Nanobody design against a TNase-like protein from Robiginitomaculum

The target is a TNase-like domain-containing protein from Robiginitomaculum sp., and the sequence used here may be a single domain of it. The binding site spans strands, an exposed loop and a helical face.

Target sequence: MAEVLRVVDGDTVAVRALIWPGHRVEVKVRLAGVNTPELFRPSCDQERALAHTAADFVQAHIGAEVELENVRFGKYAGRVVANIRTASGESLGDLLLSAGLAHKQNDRSGWCALVN

Starting nanobody (VHH): QVQLVESGGGLAKPGGSLRLSCVATGTVYFINIMGWYRQAPGKDRELVAEINDDGETYYADSVKGRFTISRDDAKNAVYLQMSDLKSEDTAVYYCNIHLWELRGGRWRLGQYWGQGTRVTVSS

In silico complex, binder last:
């Protein structure tokens, strides 16, 4: 169980979690298994706009506390990769996929090519 | 209400330096992306540099090695140190900041632009 501190963007959330016995640590959680439109270095204006929509969607649905599942350490210090489950039991990744605001990680589709 | 205040533009000679500043004022919760764009007369606006909340930076190829972006979250500020200025750097420079704001009782990720500051590099 982790306390949500802030939404960073559609696939990244800052939480305070019990990583060590007796210690809560602030970490950023990258949502496993999906990719959302990029806010940082987007390929086009539409991707940046969709990134705002994805961030707003996460903010509206994530709630104050979440469960982290299948946690692994990421490339950068202070980051982990995990599945996120809301307090109502919903997978945040699945919510984003169903809303059209994420692609599965192995899907190489972009956010720009089909819309012009 | 959030407002961006830009400063630091002006006239420079080729090879000179300028430092642009942009400060976000108002009710700011969390600033995600801060960056600088520029628009020369008759051209489209282009991204010059941006910096995220982890301190990762991106630079357009035309300015790599000459410009440095930085941020000061205590002041809600972003800076662009411009060195080795060239005539092709002449443009109006715009600050762009993405931040969380409370709008209509809901948190929204908003996007704000500065008014623009002119940089002129002439021989």
């Amino acid at each position: 169980m982790a306390e949500v501190l802030r939404v960073v963007d559609g696939d990244t959330v800052a939480v305070r979690a019990l990583i060590w016995p007796g210690h809560r640590v602030e970490v950023k959680v990258r949502l496993a298994g999906v990719n959302t439109p990029e806010l940082f270095r987007p390929s086009c204006d539409q991707e940046r706009a969709l990134a705002h929509t994805a961030a707003d969607f996460v903010q509206a649905h994530i709630g104050a506390e979440v469960e982290l599942e299948n946690v692994r350490f990421g490339k950068y210090a202070g980051r982990v990769v995990a599945n996120i489950r809301t307090a109502s039991g919903e997978s945040l990744g699945d919510l984003l996929l169903s809303a059209g605001l994420a692609h599965k990680q192995n899907d190489r589709s972009g956010w720009c090519a089909l819309v012009n | 209400q959030v407002q961006l205040v830009e400063s630091g533009g002006g006239l420079a000679k080729p090879g000179g330096s300028l430092r642009l500043s942009c400060v976000a004022t108002g009710t700011v919760y969390f600033i995600n992306i801060m960056g600088w764009y520029r628009q020369a007369p008759g051209k489209d606006r282009e991204l010059v540099a941006e910096i995220n909340d982890d301190g990762e930076t991106y630079y357009a190829d035309s300015v790599k090695g000459r410009f440095t972006i930085s941020r000061d979250d205590a002041k809600n500020a972003v800076y662009l140190q411009m060195s080795d200025l060239k005539s092709e750097d002449t443009a109006v420079y715009y600050c762009n900041i993405h931040l969380w704001e409370l709008r209509g009782g809901r948190w929204r990720l908003g996007q704000y632009w500065g008014q623009g500051t002119r940089v002129t590099v002439s021989s």

Numbering is sequential along each chain and follows no antibody scheme. The target presents R6, V7, V8, K28 and R79 on strands, L39, F40, R41 and P42 on the loop, and R48, H52, A55, D56 and Q59 on the helical face. The nanobody's CDR1 lies between the first strand and the loop, CDR2 gathers around target F40, and CDR3 follows the helix.

All structures and binding effects described here are predictions, and nothing has been measured. Each round is compared with the parent sequence, the best design so far, and its edits carry forward only if they improve on it.

Round 1 makes the binder edits F30I and I51T. F30 rests against target R6, while I51 only grazes target F40. Computed binding goes down. Both new residues keep those contacts, but binder N32 loses its packing with target L39. CDR1 may have shifted, though either edit could be responsible.

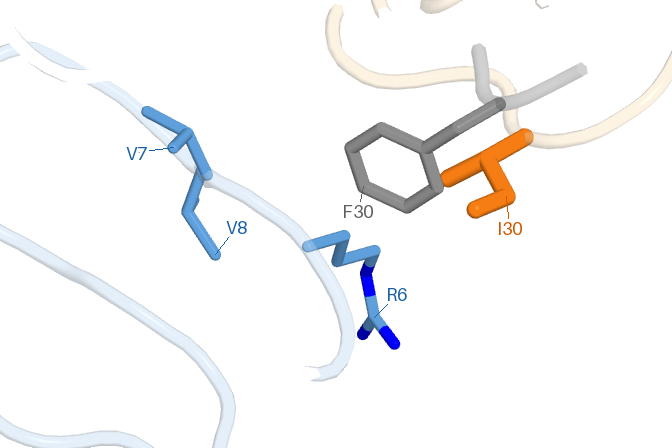
F30I beside target R6, V7 and V8, with the old side chain in gray, the new one in orange and target residues in blue. The close-ups each come from a single predicted structure, whose polar contacts are dashed; a bond that most other predictions lack is treated as absent in the text.

Round 2 tries W107P in CDR3, where the tryptophan lies against target Q59. The modelled interaction gets stronger, and P107 enters the parent sequence. Proline still meets Q59, while binder F30 gains packing with target V8 and binder W100 gains a hydrogen bond to the V8 backbone. Because proline restricts the main chain, it may hold CDR3 in a shape that seats other residues better.

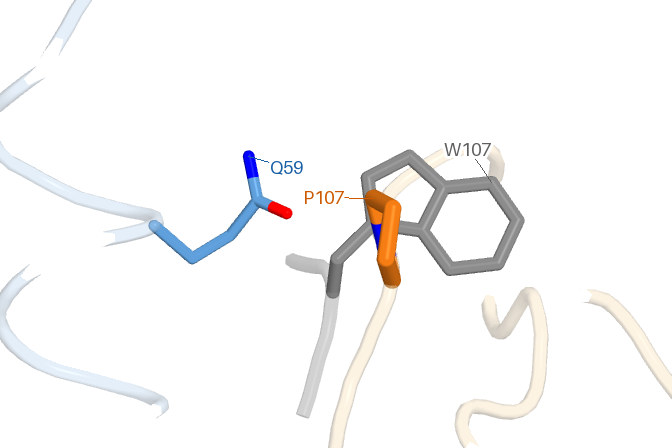
W107P beside target Q59.

Round 3 combines Y29M, D53Q and G110R. Y29 hydrogen-bonds to the backbone of target L5 and leans on R6, D53 forms a salt bridge with target K28, and G110 brushes target H52. The predicted effect is neutral, so the parent sequence stays. M29 has no lasting contact, Q53 trades the salt bridge for packing with target V8, and R110 remains peripheral. The lost polar contacts may be worth little, or the edits may offset one another.

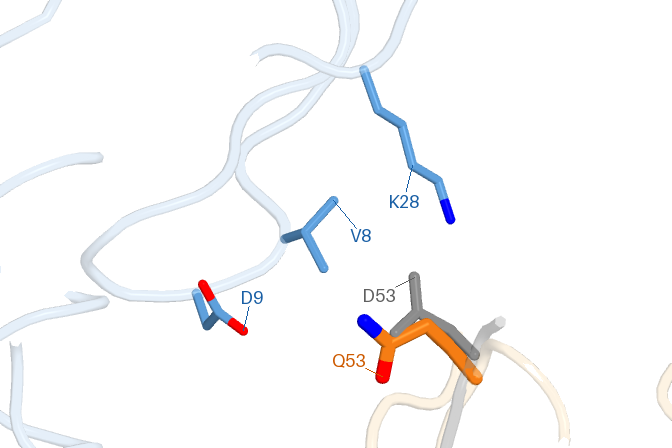
D53Q with target V8, D9 and K28.

Round 4 makes the single edit N52Y, at a CDR2 position that sits against target F40. Computed binding goes down sharply. The variant has no reliable bound arrangement from which to read contacts. A likely explanation is that a tyrosine ring cannot fit the space asparagine occupies beside F40.

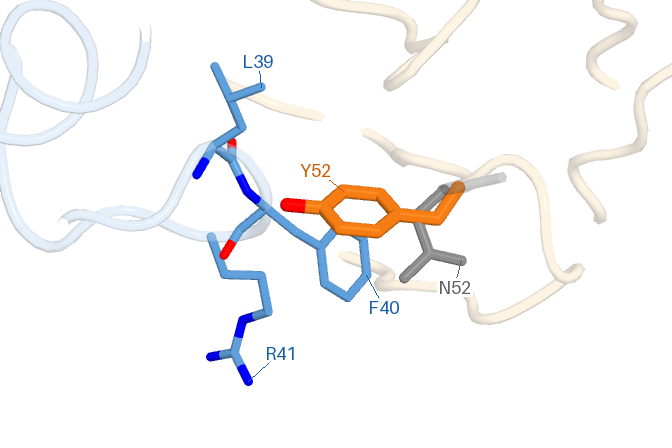
N52Y laid onto the parent's pose, with target L39, F40 and R41.

Round 5 pairs N32P with I33V in CDR1. N32 hydrogen-bonds to the backbone of target V8 and touches L39, and I33 covers target L39 and F40. The modelled interaction is about as strong as before, and neither edit is kept. P32 and V33 preserve the packing against the loop, although the hydrogen bond disappears and binder Y58 leaves target F40. Compact nonpolar side chains appear adequate for this hydrophobic patch.

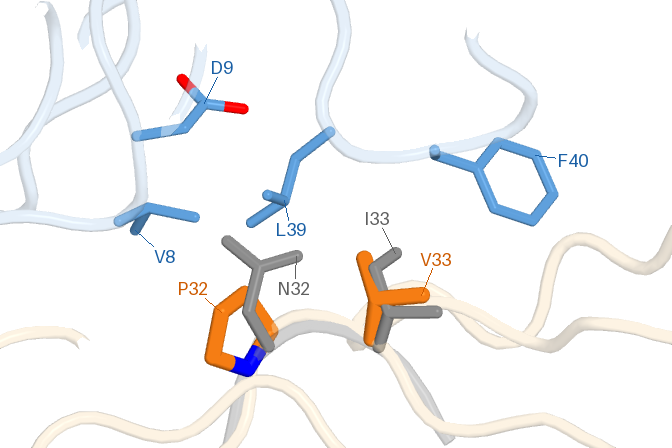
N32P and I33V with target V8, D9, L39 and F40.

Round 6 brings together N52I and W100L. N52 touches target F40, while W100 hydrogen-bonds to the backbone of target V7 and V8 and packs against both, as well as A55 and Q59. The predicted effect is strongly negative, and no dependable pose emerges. Leucine lacks tryptophan's ring NH and broad surface, and a branched isoleucine may crowd F40. Either could account for the loss.

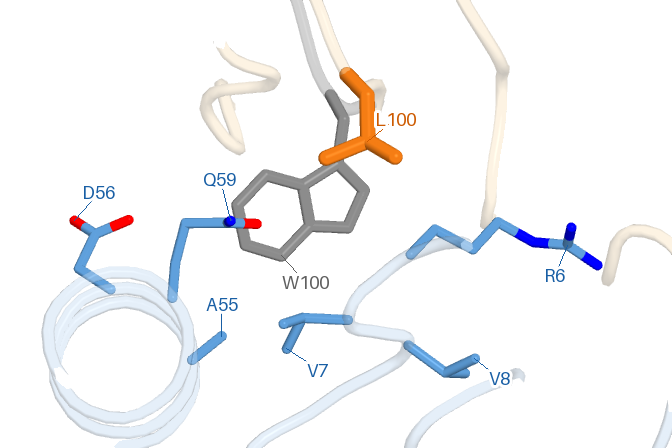
W100L with target V7, V8, A55 and Q59.

Round 7 tests D53T and L109A. D53 pairs with target K28. L109 lies against target L39 and H52, and its backbone hydrogen-bonds to target H52 and D56. The modelled interaction gets much weaker. T53 still hydrogen-bonds to K28, but A109 keeps only the bond to D56, and binder N32 slips off L39. Alanine probably leaves a gap between the target's loop and helix, though the lost charge pair may also count.

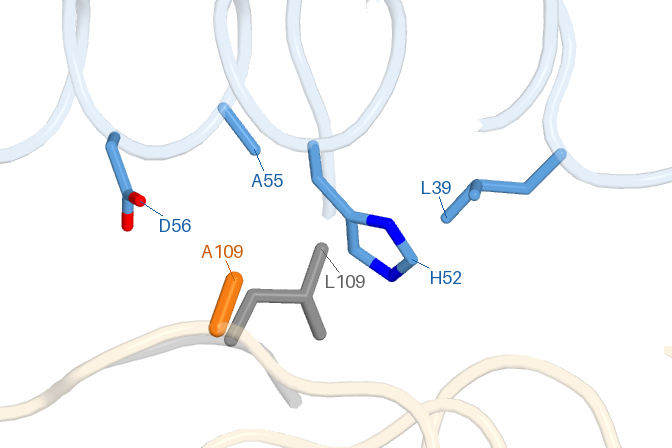
L109A with target L39, H52, A55 and D56.

Round 8 changes CDR3 with W100I, L109D and Q111N. W100 spans the target's strand and helix, L109 spans its loop and helix, and Q111 just reaches target R48 and H52. Computed binding goes down by a wide margin. I100 makes only glancing contact, D109 holds target H52 but loses L39 and D56, and N111 settles against H52. Binder Y29, F30 and N32 also lose packing. A smaller residue at 100 and a charge near hydrophobic L39 plausibly loosen both binder loops, but their effects are not separated.

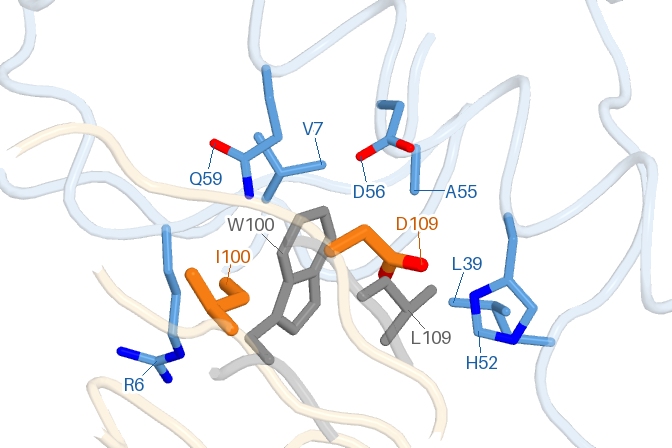
W100I and L109D with target V7, L39, H52, D56 and Q59.

Round 9 makes N32H, N52Y and H98Q. N32 contacts target V8 and L39, and N52 contacts target F40. H98 nestles among target L39, R48 and H52, hydrogen-bonding to the latter two. The predicted effect is large and negative, with no trustworthy placement on the target. N52Y does similar damage alone, so this says little about the other edits.

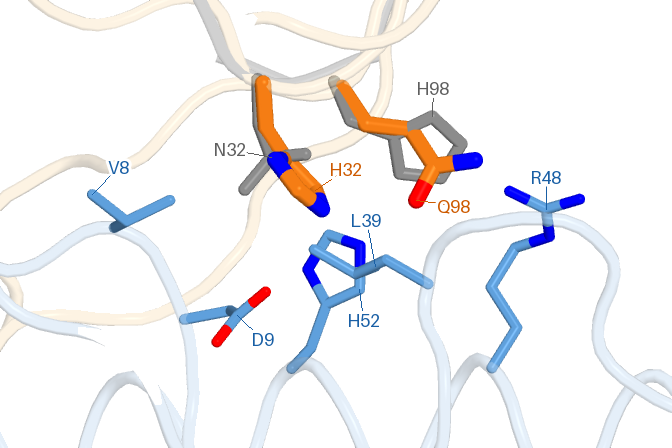
N32H and H98Q laid onto the parent's pose, with target V8, L39, R48 and H52.

Round 10 pairs N32M with T57K. N32 bonds to the target's V8 backbone and meets L39, whereas T57 hardly reaches target F40. The modelled interaction gets weaker. M32 keeps only the L39 contact, and K57 stays marginal. Binder W100 loses its bond to V8, and binder L109 loses its L39 packing and its backbone bond to target H52. The longer methionine may be displacing CDR3, although T57K cannot be excluded.

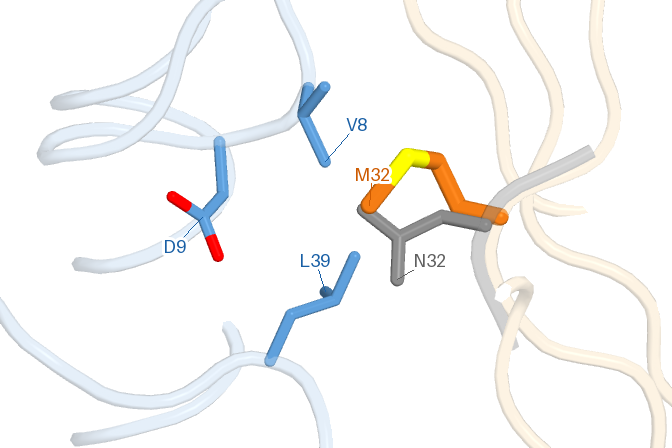
N32M with target V8, D9 and L39.

Round 11 tries N32P alone, again replacing the asparagine that contacts target V8 and L39. Computed binding is essentially unchanged, and the parent sequence stands. As in round 5, P32 touches L39 without the hydrogen bond, and binder Y58 loses target F40. That hydrogen bond therefore looks dispensable, at least when the replacement is compact.

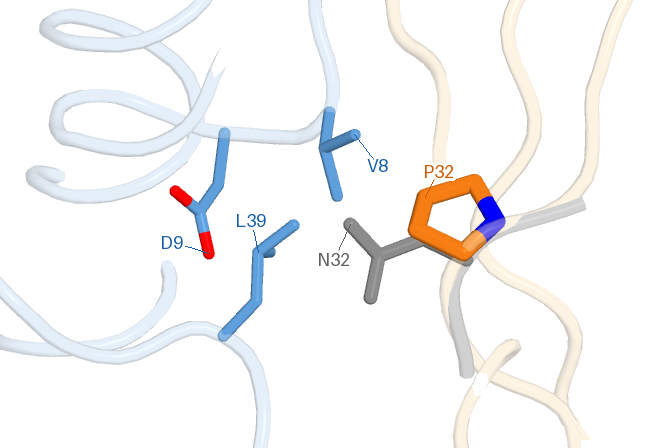
N32P with target V8, D9 and L39.

Round 12 makes Q111E, at the fringe of target R48 and H52. The predicted effect is negligible, and the edit is dropped. E111 stays at the fringe, while binder E50 loses its salt bridge with R48. The new acid seems too loosely engaged to profit from the nearby arginine.

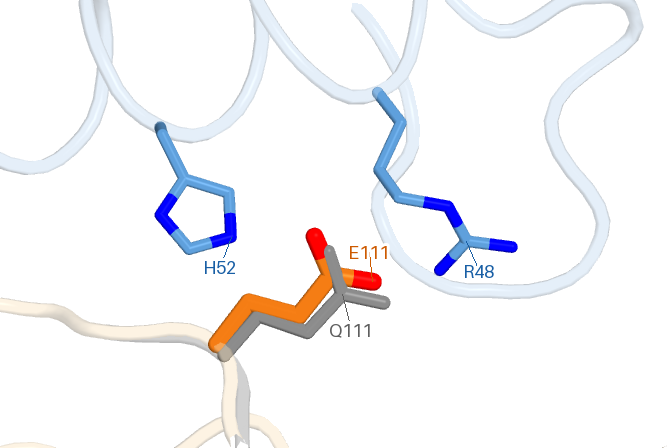
Q111E with target R48 and H52.

Round 13 tests Y29F, removing the hydroxyl from a residue that bonds to the target's L5 backbone and rests on R6. The modelled interaction holds steady, and the parent sequence keeps Y29. F29 retains the R6 packing without the hydrogen bond. Together with round 3, this suggests that the bond contributes little.

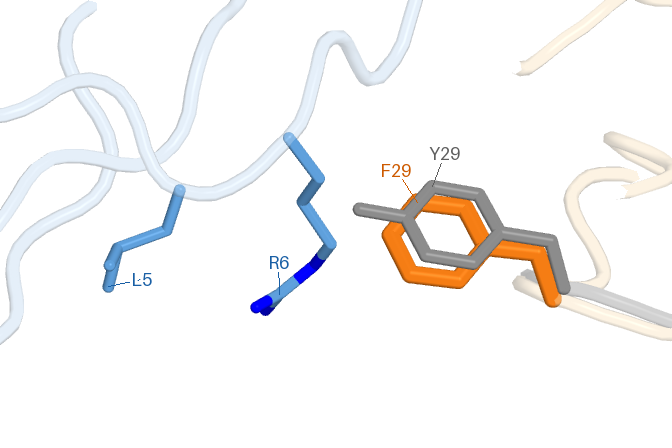
Y29F with target L5 and R6.

Round 14 alters CDR2 with E50T, D53E and E56S. E50 touches target F40, hydrogen-bonds to the R41 backbone and forms a salt bridge with R48. D53 pairs with target K28, and E56 flanks F40. Computed binding goes down steeply, and the pose is too uncertain to describe. Threonine is short and uncharged, so losing E50's interactions is a reasonable suspect, but no variant isolates it.

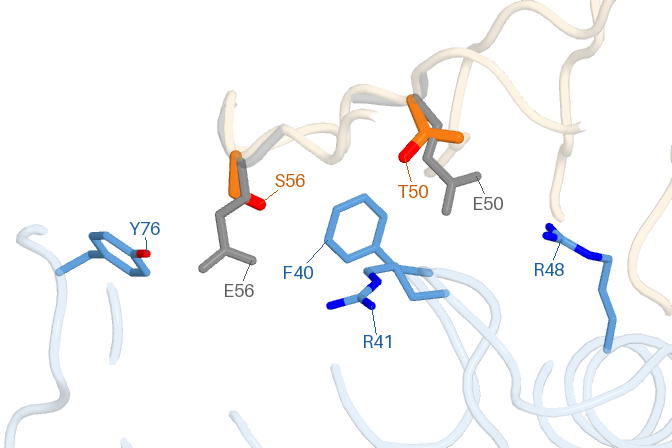
E50T and E56S laid onto the parent's pose, with target F40, R41, R48 and Y76.

Round 15 combines N32W, Y58D and Q111H. N32 sits by target V8 and L39, Y58 lies over target F40 and R41, and Q111 skims target R48 and H52. The modelled interaction gets far weaker. W32 spreads across target V8, D9, L39 and A55, D58 keeps the tyrosine's partners, and H111 meets H52. However, binder E50 and H98 lose their polar links to R48, and binder W100 loses its bond to V8. The bulky W32 may gain its contacts by wedging more useful ones apart.

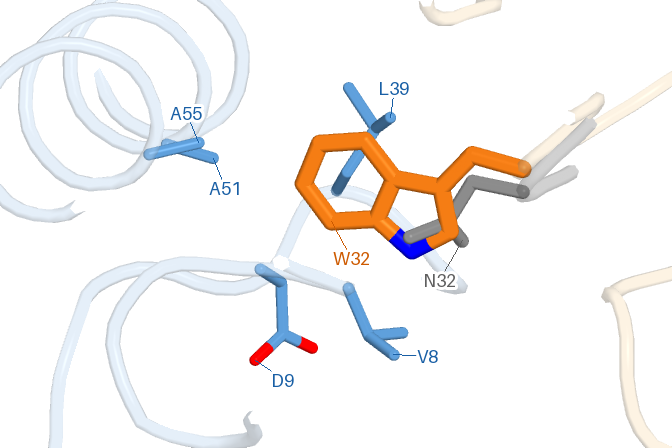
N32W with target V8, D9, L39, A51 and A55.

Round 16 makes N52W, D54E and E56Y. N52 and E56 both border target F40, and D54 forms salt bridges with target K28 and R79. The predicted effect is heavily negative, and the nanobody finds no convincing position. Crowding around F40 would agree with the other enlargements of binder position 52, though the accompanying edits may contribute.

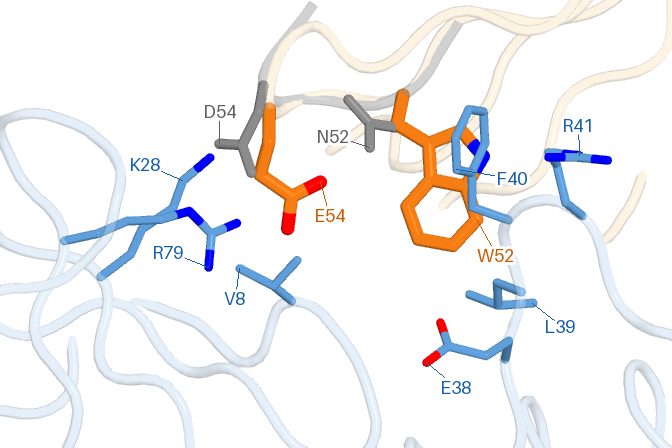
N52W and D54E laid onto the parent's pose, with target K28, L39, F40 and R79.

Round 17 pairs I33V with G55R. I33 packs against target L39 and F40, and G55 has no persistent contact. Computed binding goes up, and both edits join the parent sequence. V33 touches the same residues and R55 makes no stable contact, so the contacts do not explain the gain. I33V brings no evident benefit in round 5, which hints at an indirect role for R55 without establishing one.

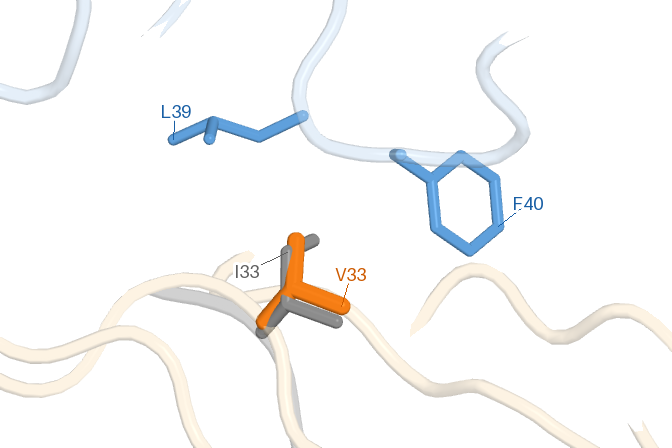
I33V with target L39 and F40.

Round 18 repeats Q111E on the updated parent sequence, where Q111 still only brushes target R48 and H52. Computed binding stays level, and the edit is not kept. E111 is just as peripheral, and this time no contact is lost elsewhere. A negative charge here again appears to add nothing.

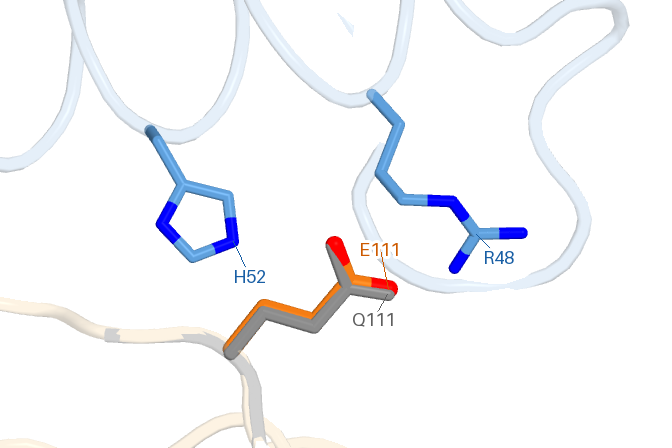
Q111E beside target R48 and H52.

Round 19 combines N32P, Y58D and L99G. N32 bonds to the target's V8 backbone and touches L39, Y58 covers target F40 and R41, and L99 has no regular contact. The predicted effect is positive, and all three edits are carried forward. P32 now packs against both V8 and L39, D58 retains F40 and R41, and G99 stays clear of the target. Aspartate may suit the positive charge of R41, and glycine may let CDR3 adjust. No single edit can take the credit, since N32P alone is neutral on an earlier parent and Y58D also appears in the much weaker prediction of round 15.

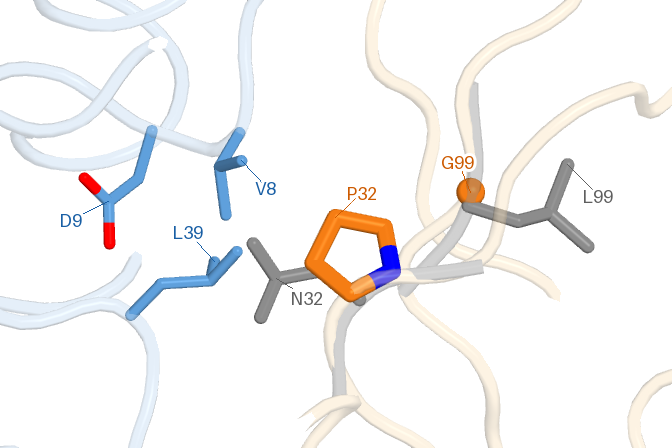
N32P and L99G with target V8, D9 and L39.

The best design overall is the product of round 19, carrying N32P, I33V, G55R, Y58D, L99G and W107P. Its computed binding is far stronger than that of the starting nanobody, and its interface is predicted with confidence.

Final sequence: QVQLVESGGGLAKPGGSLRLSCVATGTVYFIPVMGWYRQAPGKDRELVAEINDDRETDYADSVKGRFTISRDDAKNAVYLQMSDLKSEDTAVYYCNIHGWELRGGRPRLGQYWGQGTRVTVSS

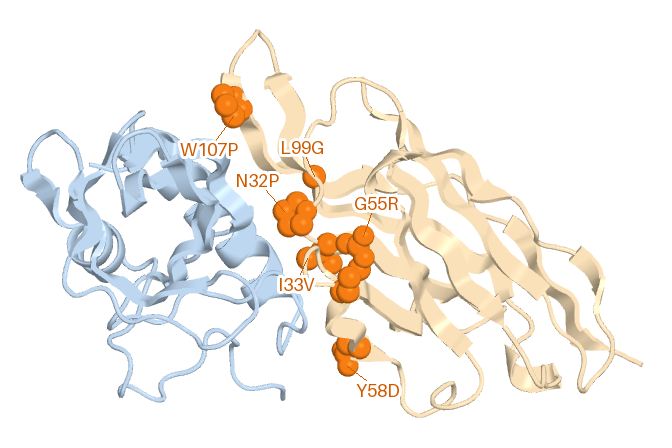
The whole final complex, with the target in pale blue, the binder in pale orange and side chains that differ from the start as orange spheres.

The predictions favor a binder that surrounds target L39 and F40 closely without crowding them. That means compact residues in binder CDR1, proline or asparagine at 32 and valine or isoleucine at 33, along with asparagine at 52. In CDR3 they favor W100, whose ring links the target's strand and helix while bonding to the strand backbone, and L109, which supplies hydrophobic bulk between target L39 and H52. The evidence for both comes from combined edits. Proline at binder position 107 is the only improvement demonstrated on its own, while R55, D58 and G99 are supported only as parts of their groups.

Around this core, the favored designs meet the target's basic residues with acidic and polar side chains. Binder E50, Y37 and H98 engage target R48, binder D53 and D54 pair with target K28, and D54 also reaches target R79. Binder positions 29 and 111 tolerate conservative changes with no predicted gain. The predictions argue against bulky replacements at binder positions 32 and 52, smaller or charged substitutes for W100 and L109, and sets of edits that strip acids from binder positions 50 and 56.